# Mutational analysis of a nanobody designed against a plasmid maintenance antidote protein

The target was a plasmid maintenance system antidote protein from Rhodospirillaceae, possibly a single domain of it. The site was a largely helical surface of hydrophobic and charged residues, bordered by a loop near the N terminus. The binder was a 113-residue nanobody, numbered sequentially rather than by an antibody scheme.

Target sequence: MSIPAGKSSVLVHPGRLLRREMEARGLSATALAGALHVSPERIRGIINGKRPITYDTALRLGRYLGTGPELWAGMQRDYNLLAAQLAHGAQIEREVQPAPRDWDLLEPLAE

Starting nanobody: DVQLVESGGGLVQPGGSLRLSCAASESISSIYYLAWYRQGPGEQRELVAVIDFDGGAAYADSVKGRFTISRDNAKNMVYLLMSNLRPEDTAVYYCNRVFRGPWGQGTQVTVSS

Backbone model:
Amino acid sequence: MSIPAGKSSVLVHPGRLLRREMEARGLSATALAGALHVSPERIRGIINGKRPITYDTALRLGRYLGTGPELWAGMQRDYNLLAAQLAHGAQIEREVQPAPRDWDLLEPLAE
Amino acid sequence: DVQLVESGGGLVQPGGSLRLSCAASESISSIYYLAWYRQGPGEQRELVAVIDFDGGAAYADSVKGRFTISRDNAKNMVYLLMSNLRPEDTAVYYCNRVFRGPWGQGTQVTVSS
Repeated sequence: MSIPAGKSSVLVHPGRLLRREMEARGLSATALAGALHVSPERIRGIINGKRPITYDTALRLGRYLGTGPELWAGMQRDYNLLAAQLAHGAQIEREVQPAPRDWDLLEPLAE
Repeated sequence: DVQLVESGGGLVQPGGSLRLSCAASESISSIYYLAWYRQGPGEQRELVAVIDFDGGAAYADSVKGRFTISRDNAKNMVYLLMSNLRPEDTAVYYCNRVFRGPWGQGTQVTVSS
């Protein structure tokens, strides 16, 4: 199994999920691209781990597959953030200190 | 919302092993990244291990080679097998989806020197 480009992690690119969904539905890259009104090269790039799932692609997939866009965009965001944390997280924790707690006087955003 | 409950912590001697468990209230088969984090006294919570939907895993350097994350989608369980434990592994361990709250109560692991 090849390691994703530029990473020491072995985490699978989000395009693998799209590949599995296409296989389950019997969709070729060409057929899916036609349905989404995008190039087949975009779909092939995603499923081969060469291109991210952009917000535009997530919206198209969410509508066509009935999943909503957040499944696709969320997975891509989590993947990107995990990769950054694995590569740079320890350095960032050494360099950047949390702000003082008195900044908590305002209500934090709901999570 | 899926709830995740940690268990399996305890007191162990250096060099010992523990297996932590994480039980989910709902199916985890659609959850693409599940992780174990830990938080020592007065410290920020840190990522320890993450597992993807296809069984790929990544580890913090401090635990690489000693810890193994796994998931059992049929039982809605996530596990962390910890081997060759050291005093610096002492922490409360949490299981969660990556970059999401809320957090459970965690499970305490104490490695006595």

All structures were computer models, and binding effects were predicted by assessing their interfaces rather than measured. Each step mutated the parent sequence, meaning the best design up to that point, and was compared with it.

## Step 1: p.Tyr33Gly and p.Val50Ile

On this prediction, p.Tyr33Gly with p.Val50Ile would make binding much weaker. In the parent, CDR1 residue Tyr33 lay against target Leu11, Met75, Asp78, Tyr79 and Leu82 and hydrogen-bonded to the Val12 backbone. Val50, in CDR2, shared the two leucines. The variant could not be placed reliably on the target. Removing the ring or crowding the leucines could each have contributed.

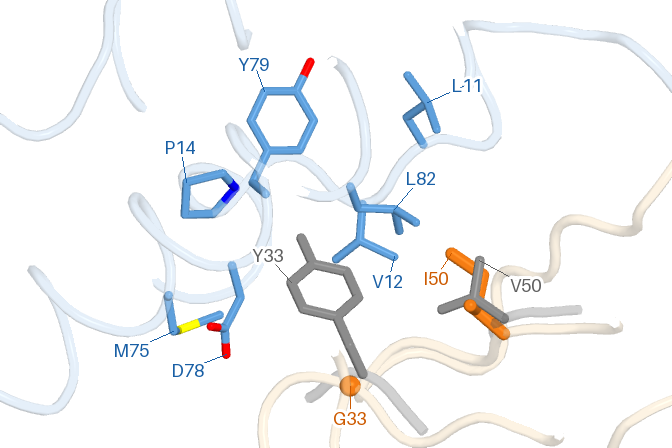
Binder p.Tyr33Gly and p.Val50Ile near target Leu11, Tyr79 and Leu82, with old side chains gray, new ones orange and target residues blue. Only one of the repeated predictions is pictured each time, with dashes for its possible hydrogen bonds; the discussion ignores those that don't recur across predictions.

## Step 2: p.Tyr33Phe

The computed effect of p.Tyr33Phe was to leave affinity about unchanged, and the parent was retained. Phenylalanine kept the contacts with target Asp78, Tyr79 and Leu82 but lost Leu11, Met75 and the hydrogen bond to Val12. The tyrosine hydroxyl therefore appeared dispensable.

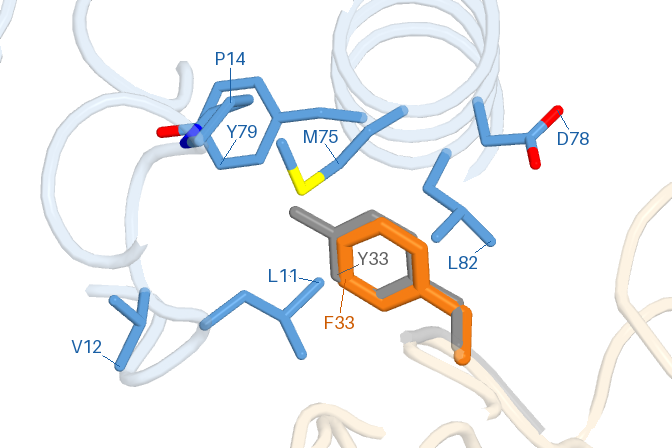
Binder p.Tyr33Phe near target Val12, Asp78, Tyr79 and Leu82.

## Step 3: p.Tyr33Trp and p.Arg100His

The variant with p.Tyr33Trp and p.Arg100His was predicted to bind less tightly than the parent. Tryptophan kept most of the tyrosine's contacts but lost target Leu11 and Val12, and binder Phe53 left target Met75. In CDR3, Arg100 had formed a salt bridge with target Asp78, whereas the shorter, mostly neutral histidine made no lasting contact. The two effects could not be separated.

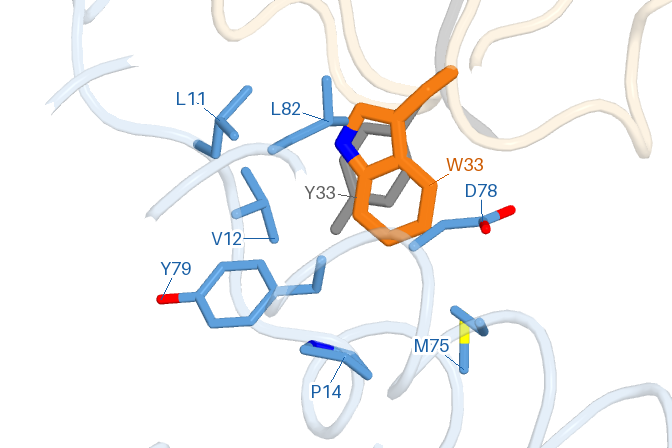
Binder p.Tyr33Trp near target Met75, Asp78, Tyr79 and Leu82.

## Step 4: p.Tyr32Thr and p.Tyr33Leu

If tested, p.Tyr32Thr with p.Tyr33Leu should come out far behind the parent. Binder Tyr32 had covered target Leu71 and Met75, so the pair removed two adjacent aromatic rings from CDR1. No dependable binding mode emerged, possibly because the smaller side chains covered too little of this hydrophobic surface.

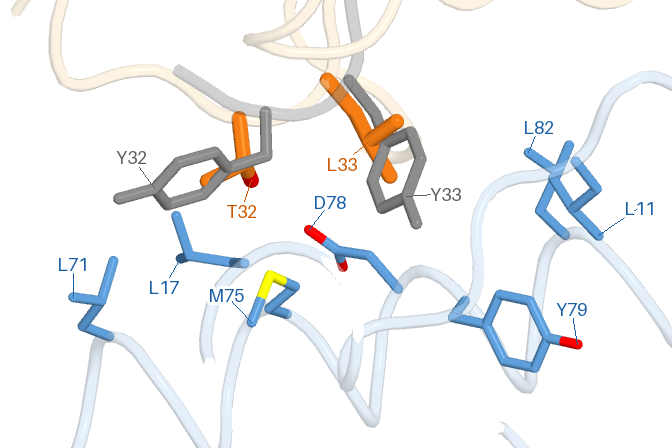
Binder p.Tyr32Thr and p.Tyr33Leu near target Leu71, Met75 and Tyr79.

## Step 5: p.Phe99Arg

The mutation p.Phe99Arg was expected to weaken binding. Phe99, in CDR3, had rested on target Asp78, Leu81 and Leu82. Arginine kept only Leu81 and formed no salt bridge with Asp78, suggesting that it was a poor substitute for a ring beside the leucines. New contacts from binder Leu47 to target Leu82 and between the backbones of binder Ala57 and target Ser9 did not compensate.

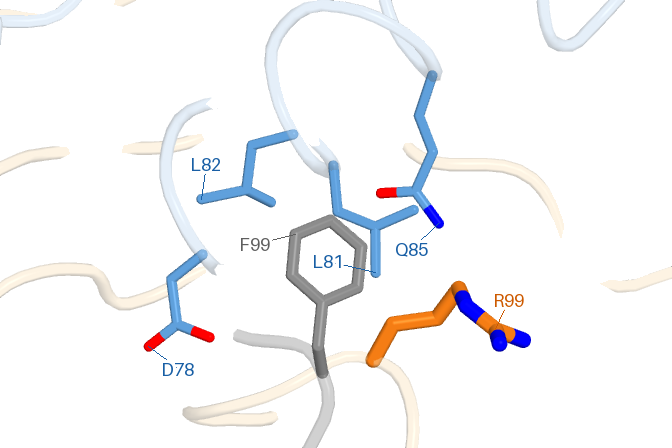
Binder p.Phe99Arg near target Asp78, Leu81 and Leu82.

## Step 6: p.Ala58Ser

On this prediction, p.Ala58Ser would make binding much weaker. The methyl group of CDR2 residue Ala58 had touched target Leu11, and with serine the model did not settle on a binding orientation. A hydroxyl may have been costly to bury against leucine, although one contact hardly explained so large an effect.

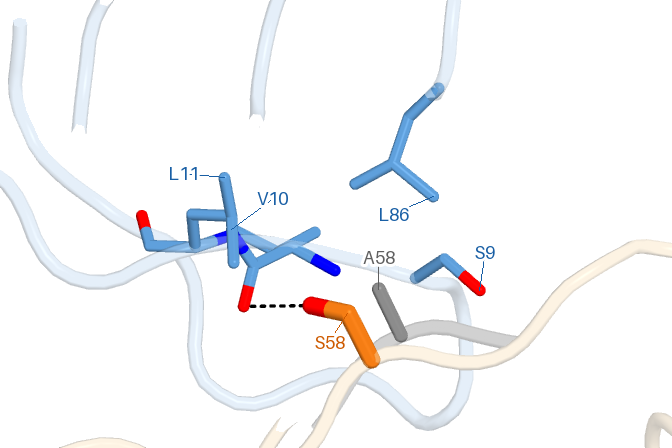
Binder p.Ala58Ser near target Leu11 and Leu86.

## Step 7: p.Tyr33Leu

The computed effect of p.Tyr33Leu alone was to keep affinity about level, and the parent was retained. Leucine touched only target Asp78, and the nanobody shifted, losing some contacts elsewhere. Binder Tyr32, however, took over the hydrogen bond to the target Val12 backbone and reached Pro14 and Tyr79. This apparent compensation, together with step 4, indicated that Tyr32 mattered, at least when position 33 was leucine.

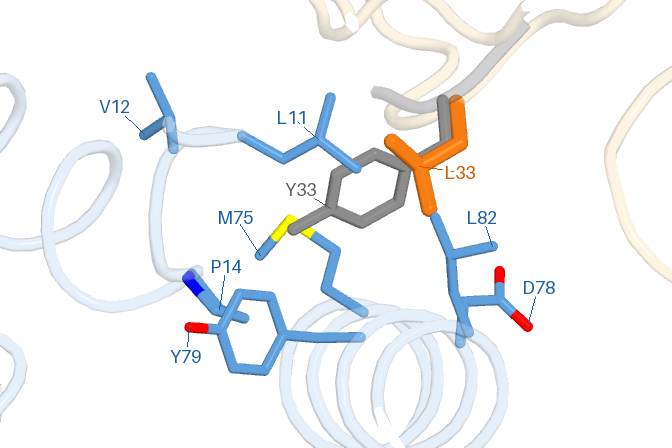
Binder p.Tyr33Leu near target Val12, Pro14, Asp78 and Tyr79.

## Step 8: p.Arg100Leu

The p.Arg100Leu variant was predicted to bind less tightly than the parent. Leucine removed a possible repulsion from target Arg77, but also the salt bridge with Asp78, and made no persistent contact itself. Binder Phe99 exchanged target Asp78 for Gln85. The salt bridge seemed to be worth more than relief from the neighboring positive charge.

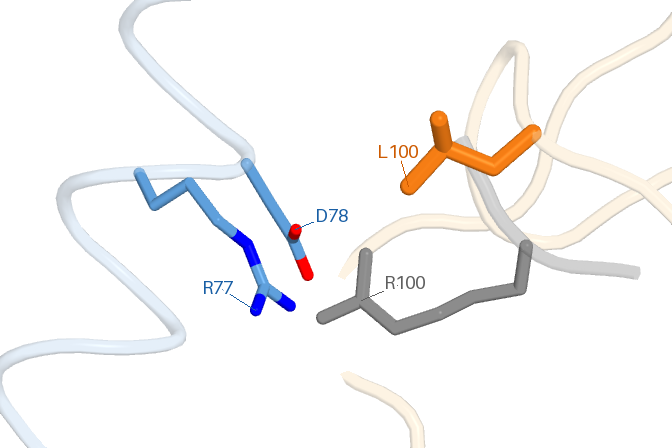
Binder p.Arg100Leu near target Arg77 and Asp78.

## Step 9: p.Val50Leu and p.Tyr59Gln

If tested, p.Val50Leu with p.Tyr59Gln should fall far behind the parent. In CDR2, Val50 had sat against target Leu11 and Leu82, while Tyr59 only grazed Leu86. The variant gave no trustworthy complex. As in step 1, a larger residue at position 50 may have fitted poorly, but neither step tested that change alone.

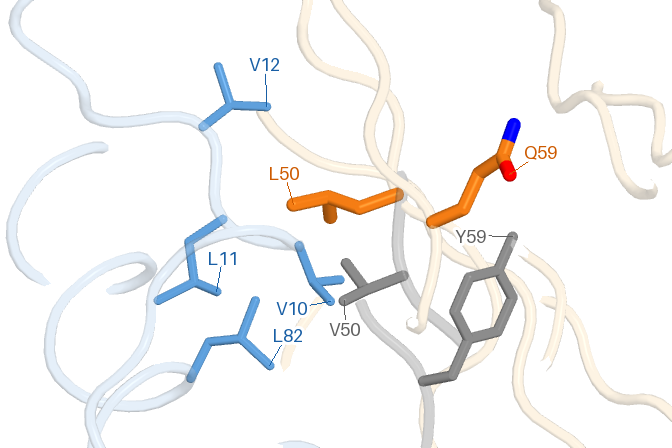
Binder p.Val50Leu and p.Tyr59Gln, with target Leu11 and Leu82.

## Step 10: p.Phe53Leu and p.Phe99Leu

Together, p.Phe53Leu and p.Phe99Leu were expected to weaken binding greatly. Phe53, in CDR2, had lain against target Arg16, Leu17, Arg20 and Met75, and Phe99 against Asp78, Leu81 and Leu82. With both replaced, the nanobody's placement became uncertain. Leucine preserved hydrophobicity, so ring size or shape probably mattered at one or both positions.

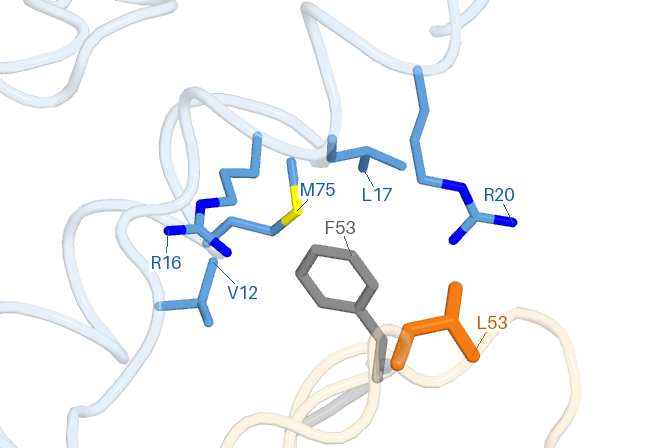
Binder p.Phe53Leu near target Arg16, Leu17, Arg20 and Met75.

## Step 11: p.Phe53Trp and p.Asp54Glu

On this prediction, p.Phe53Trp with p.Asp54Glu would make binding stronger, and this variant became the parent. Tryptophan kept target Leu17 and Met75 and reached Val12 in place of Arg16 and Arg20, while binder Tyr33 lost Met75. Glutamate preserved the aspartate's salt bridges with both arginines. The broader ring may have filled the hydrophobic patch better, or the longer acid may have met the arginines more easily; neither mutation was tried alone.

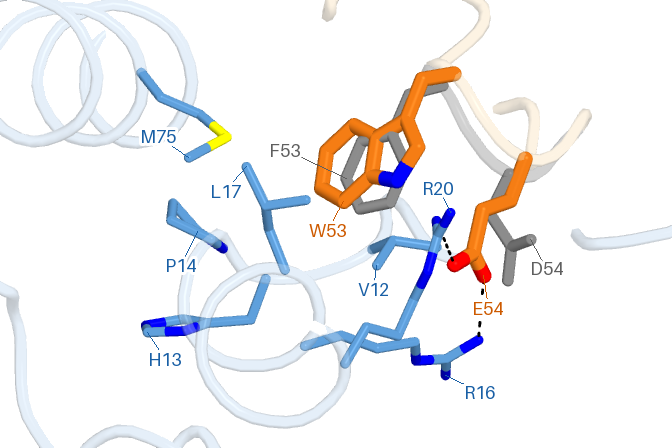
Binder p.Phe53Trp and p.Asp54Glu near target Val12, Arg16, Leu17, Arg20 and Met75.

## Step 12: p.Val98Ala

The computed effect of p.Val98Ala was to raise affinity, and the mutation was carried forward. In the current parent, CDR3 residue Val98 hydrogen-bonded through its backbone to target Arg77 and touched Asp78, Leu81 and Leu82. Alanine kept all of these except Leu81. The contacts did not explain the gain, though a smaller side chain may have let the loop sit more comfortably against the helix.

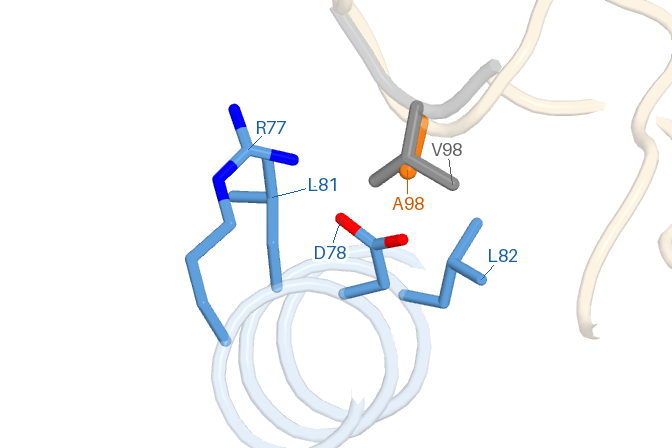
Binder p.Val98Ala near target Arg77, Asp78, Leu81 and Leu82.

## Step 13: p.Arg100Gly

The p.Arg100Gly variant was predicted to bind far less tightly than the parent. By this stage, Arg100 formed salt bridges with target Glu70 and Asp78 and a hydrogen bond to the Gly74 backbone. Glycine made none of these. Hydrogen bonds from binder Tyr37 to target Gln85 and from binder Ala98 to target Arg77 also disappeared, suggesting that the arginine helped hold the surrounding interface in place.

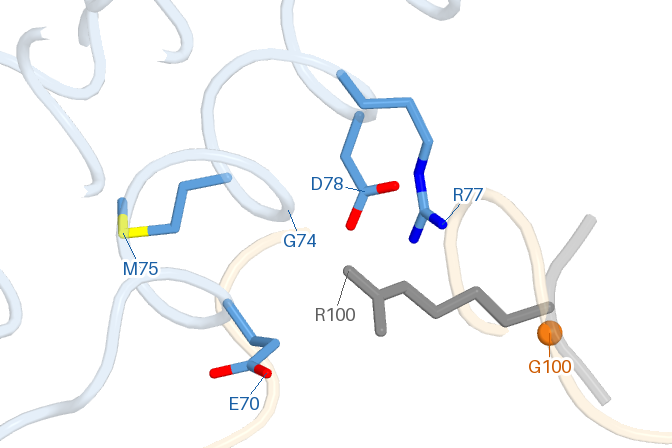
Binder p.Arg100Gly near target Glu70, Gly74 and Asp78.

## Step 14: p.Arg100Glu

If tested, p.Arg100Glu should come out far behind the parent. Glutamate formed a salt bridge with target Arg77 but gave up Glu70, Gly74 and Asp78, and the hydrogen bonds from binder Tyr37 and Ala98 were again lost. Pairing with one basic residue apparently could not replace pairing with two acidic ones.

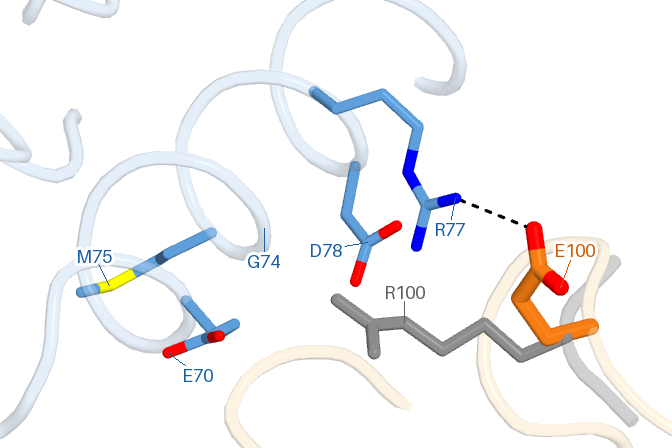
Binder p.Arg100Glu near target Glu70, Arg77 and Asp78.

## Step 15: p.Arg100Tyr

The mutation p.Arg100Tyr was expected to weaken binding greatly. Tyrosine lay against target Arg77 and hydrogen-bonded to it, but supplied no charge for Glu70 or Asp78. Binder Ala98 lost its hydrogen bond to Arg77, and Phe99 left target Leu81. Taken together, the substitutions at position 100 pointed to a need for a long, positively charged side chain.

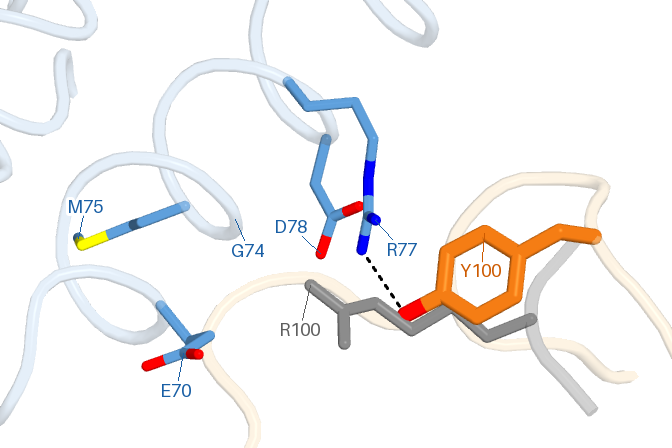
Binder p.Arg100Tyr near target Glu70, Arg77 and Asp78.

## Step 16: p.Gly101Asp

On this prediction, p.Gly101Asp would make binding stronger, and it was added to the parent. Neither glycine nor aspartate at this CDR3 position made a lasting target contact. Framework residue Tyr37 gained side-chain packing with target Gln85, while binder Phe99 lost target Leu81 and Arg100 lost its salt bridge to Glu70. These changes did not account for the improvement, which may have arisen indirectly through the loop's conformation.

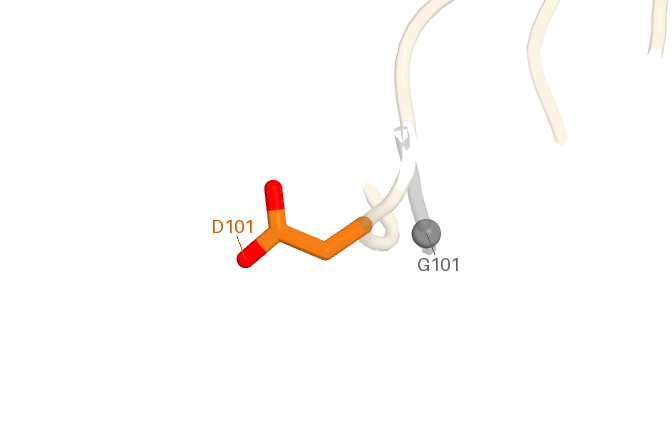
Binder p.Gly101Asp, with no target residue close enough to be drawn.

## Step 17: p.Asp52Gly and p.Glu54Lys

The computed effect of p.Asp52Gly with p.Glu54Lys was to lower affinity sharply. In CDR2, Asp52 had hydrogen-bonded to the target Val12 backbone, and Glu54 had paired with Arg16 and Arg20. Neither replacement engaged the target, the nanobody shifted, and binder Trp53 lost target Met75. Lysine would plausibly be repelled by the arginines, but its effect could not be separated from the missing hydrogen bond.

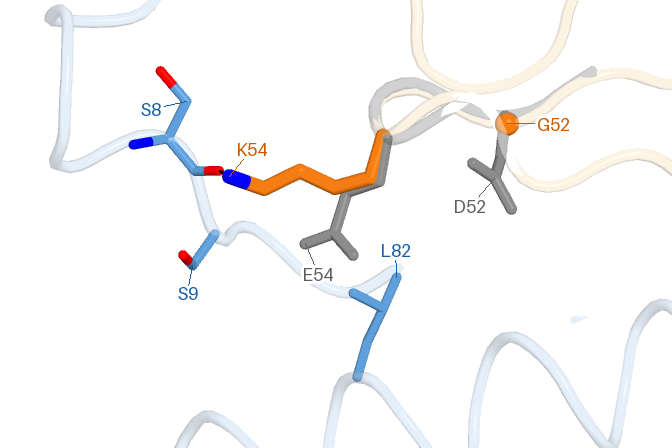
Binder p.Asp52Gly and p.Glu54Lys, with the old binder laid onto the new pose and target Ser8, Ser9 and Leu82 drawn.

## Step 18: p.Tyr33Asp

The p.Tyr33Asp variant was predicted to bind far less tightly than the parent. Aspartate kept only target Leu82, losing Leu11, Val12, Asp78 and Tyr79, and binder Tyr32 came away from target Leu17, Leu71 and Met75. A new salt bridge from binder Arg97 to Asp78 did not compensate. Since phenylalanine and leucine had been tolerated earlier, the likely problem was a negative charge on a largely hydrophobic surface beside Asp78.

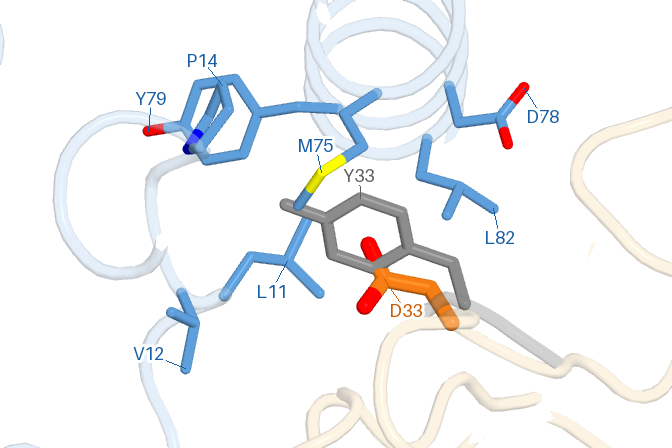
Binder p.Tyr33Asp near target Leu11, Asp78, Tyr79 and Leu82.

## Step 19: p.Asp52Thr

If tested, p.Asp52Thr should fall far behind the parent. Threonine still touched target Val12 but did not hydrogen-bond to its backbone. As in step 17, the nanobody shifted and binder Trp53 lost target Met75. This single mutation suggested that Asp52 positioned CDR2, and with it the neighboring tryptophan.

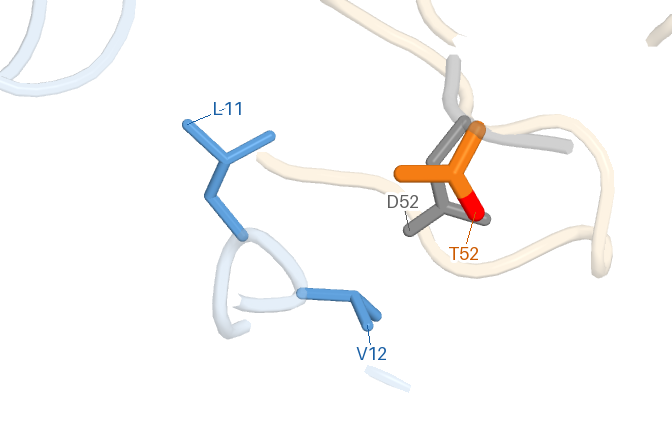
Binder p.Asp52Thr near target Leu11 and Val12.

## Resulting design

The best design came from step 16 and carried p.Phe53Trp, p.Asp54Glu, p.Val98Ala and p.Gly101Asp. It was predicted to bind far better than the starting nanobody, and its interface was modelled with confidence.

Final nanobody: DVQLVESGGGLVQPGGSLRLSCAASESISSIYYLAWYRQGPGEQRELVAVIDWEGGAAYADSVKGRFTISRDNAKNMVYLLMSNLRPEDTAVYYCNRAFRDPWGQGTQVTVSS

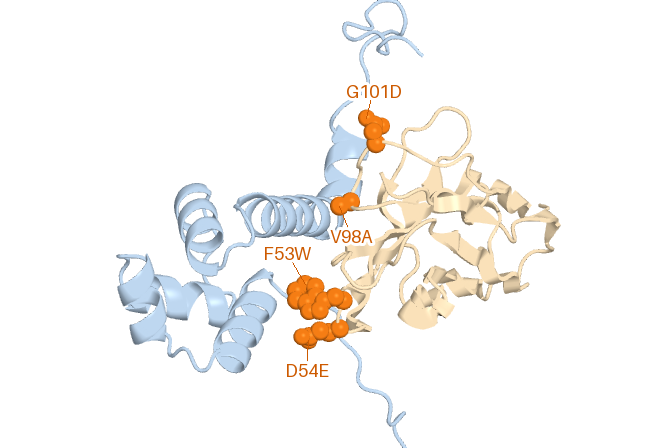
The whole final complex, with the target pale blue, the binder pale orange and side chains that differ from the start as orange spheres.

## What the predictions favored at this site

The predictions favored hydrophobic coverage of the site, flanked by matched charges. Binder Tyr32 and Trp53 covered target Leu17 and Met75, with Tyr32 also reaching Leu71. Position 33, facing target Tyr79 and Leu82, accepted tyrosine, phenylalanine or leucine, but not aspartate. Binder Val50 and Ala58 suited target Leu11; serine at 58 was disfavored, as were larger residues at 50, though only in double mutants. Framework residues Tyr37 and Leu47 met target Gln85 but were never varied.

Among polar contacts, the models favored binder Asp52 for the target Val12 backbone, an acidic residue at 54 for target Arg16 and Arg20, and Arg100 for target Asp78. Every variant that replaced Asp52 or Arg100 was predicted to bind more weakly, even when the new residue found another partner. In CDR3, alanine was preferred to valine at 98 and aspartate to glycine at 101, for reasons the contacts left unclear. Phenylalanine was preferred to arginine at 99, although it made no steady contact in the final model.

The main changes to avoid, according to the predictions, were placing polar or charged groups against the target's leucines, removing two aromatic rings at once, and giving up the interactions at binder positions 52, 54 and 100.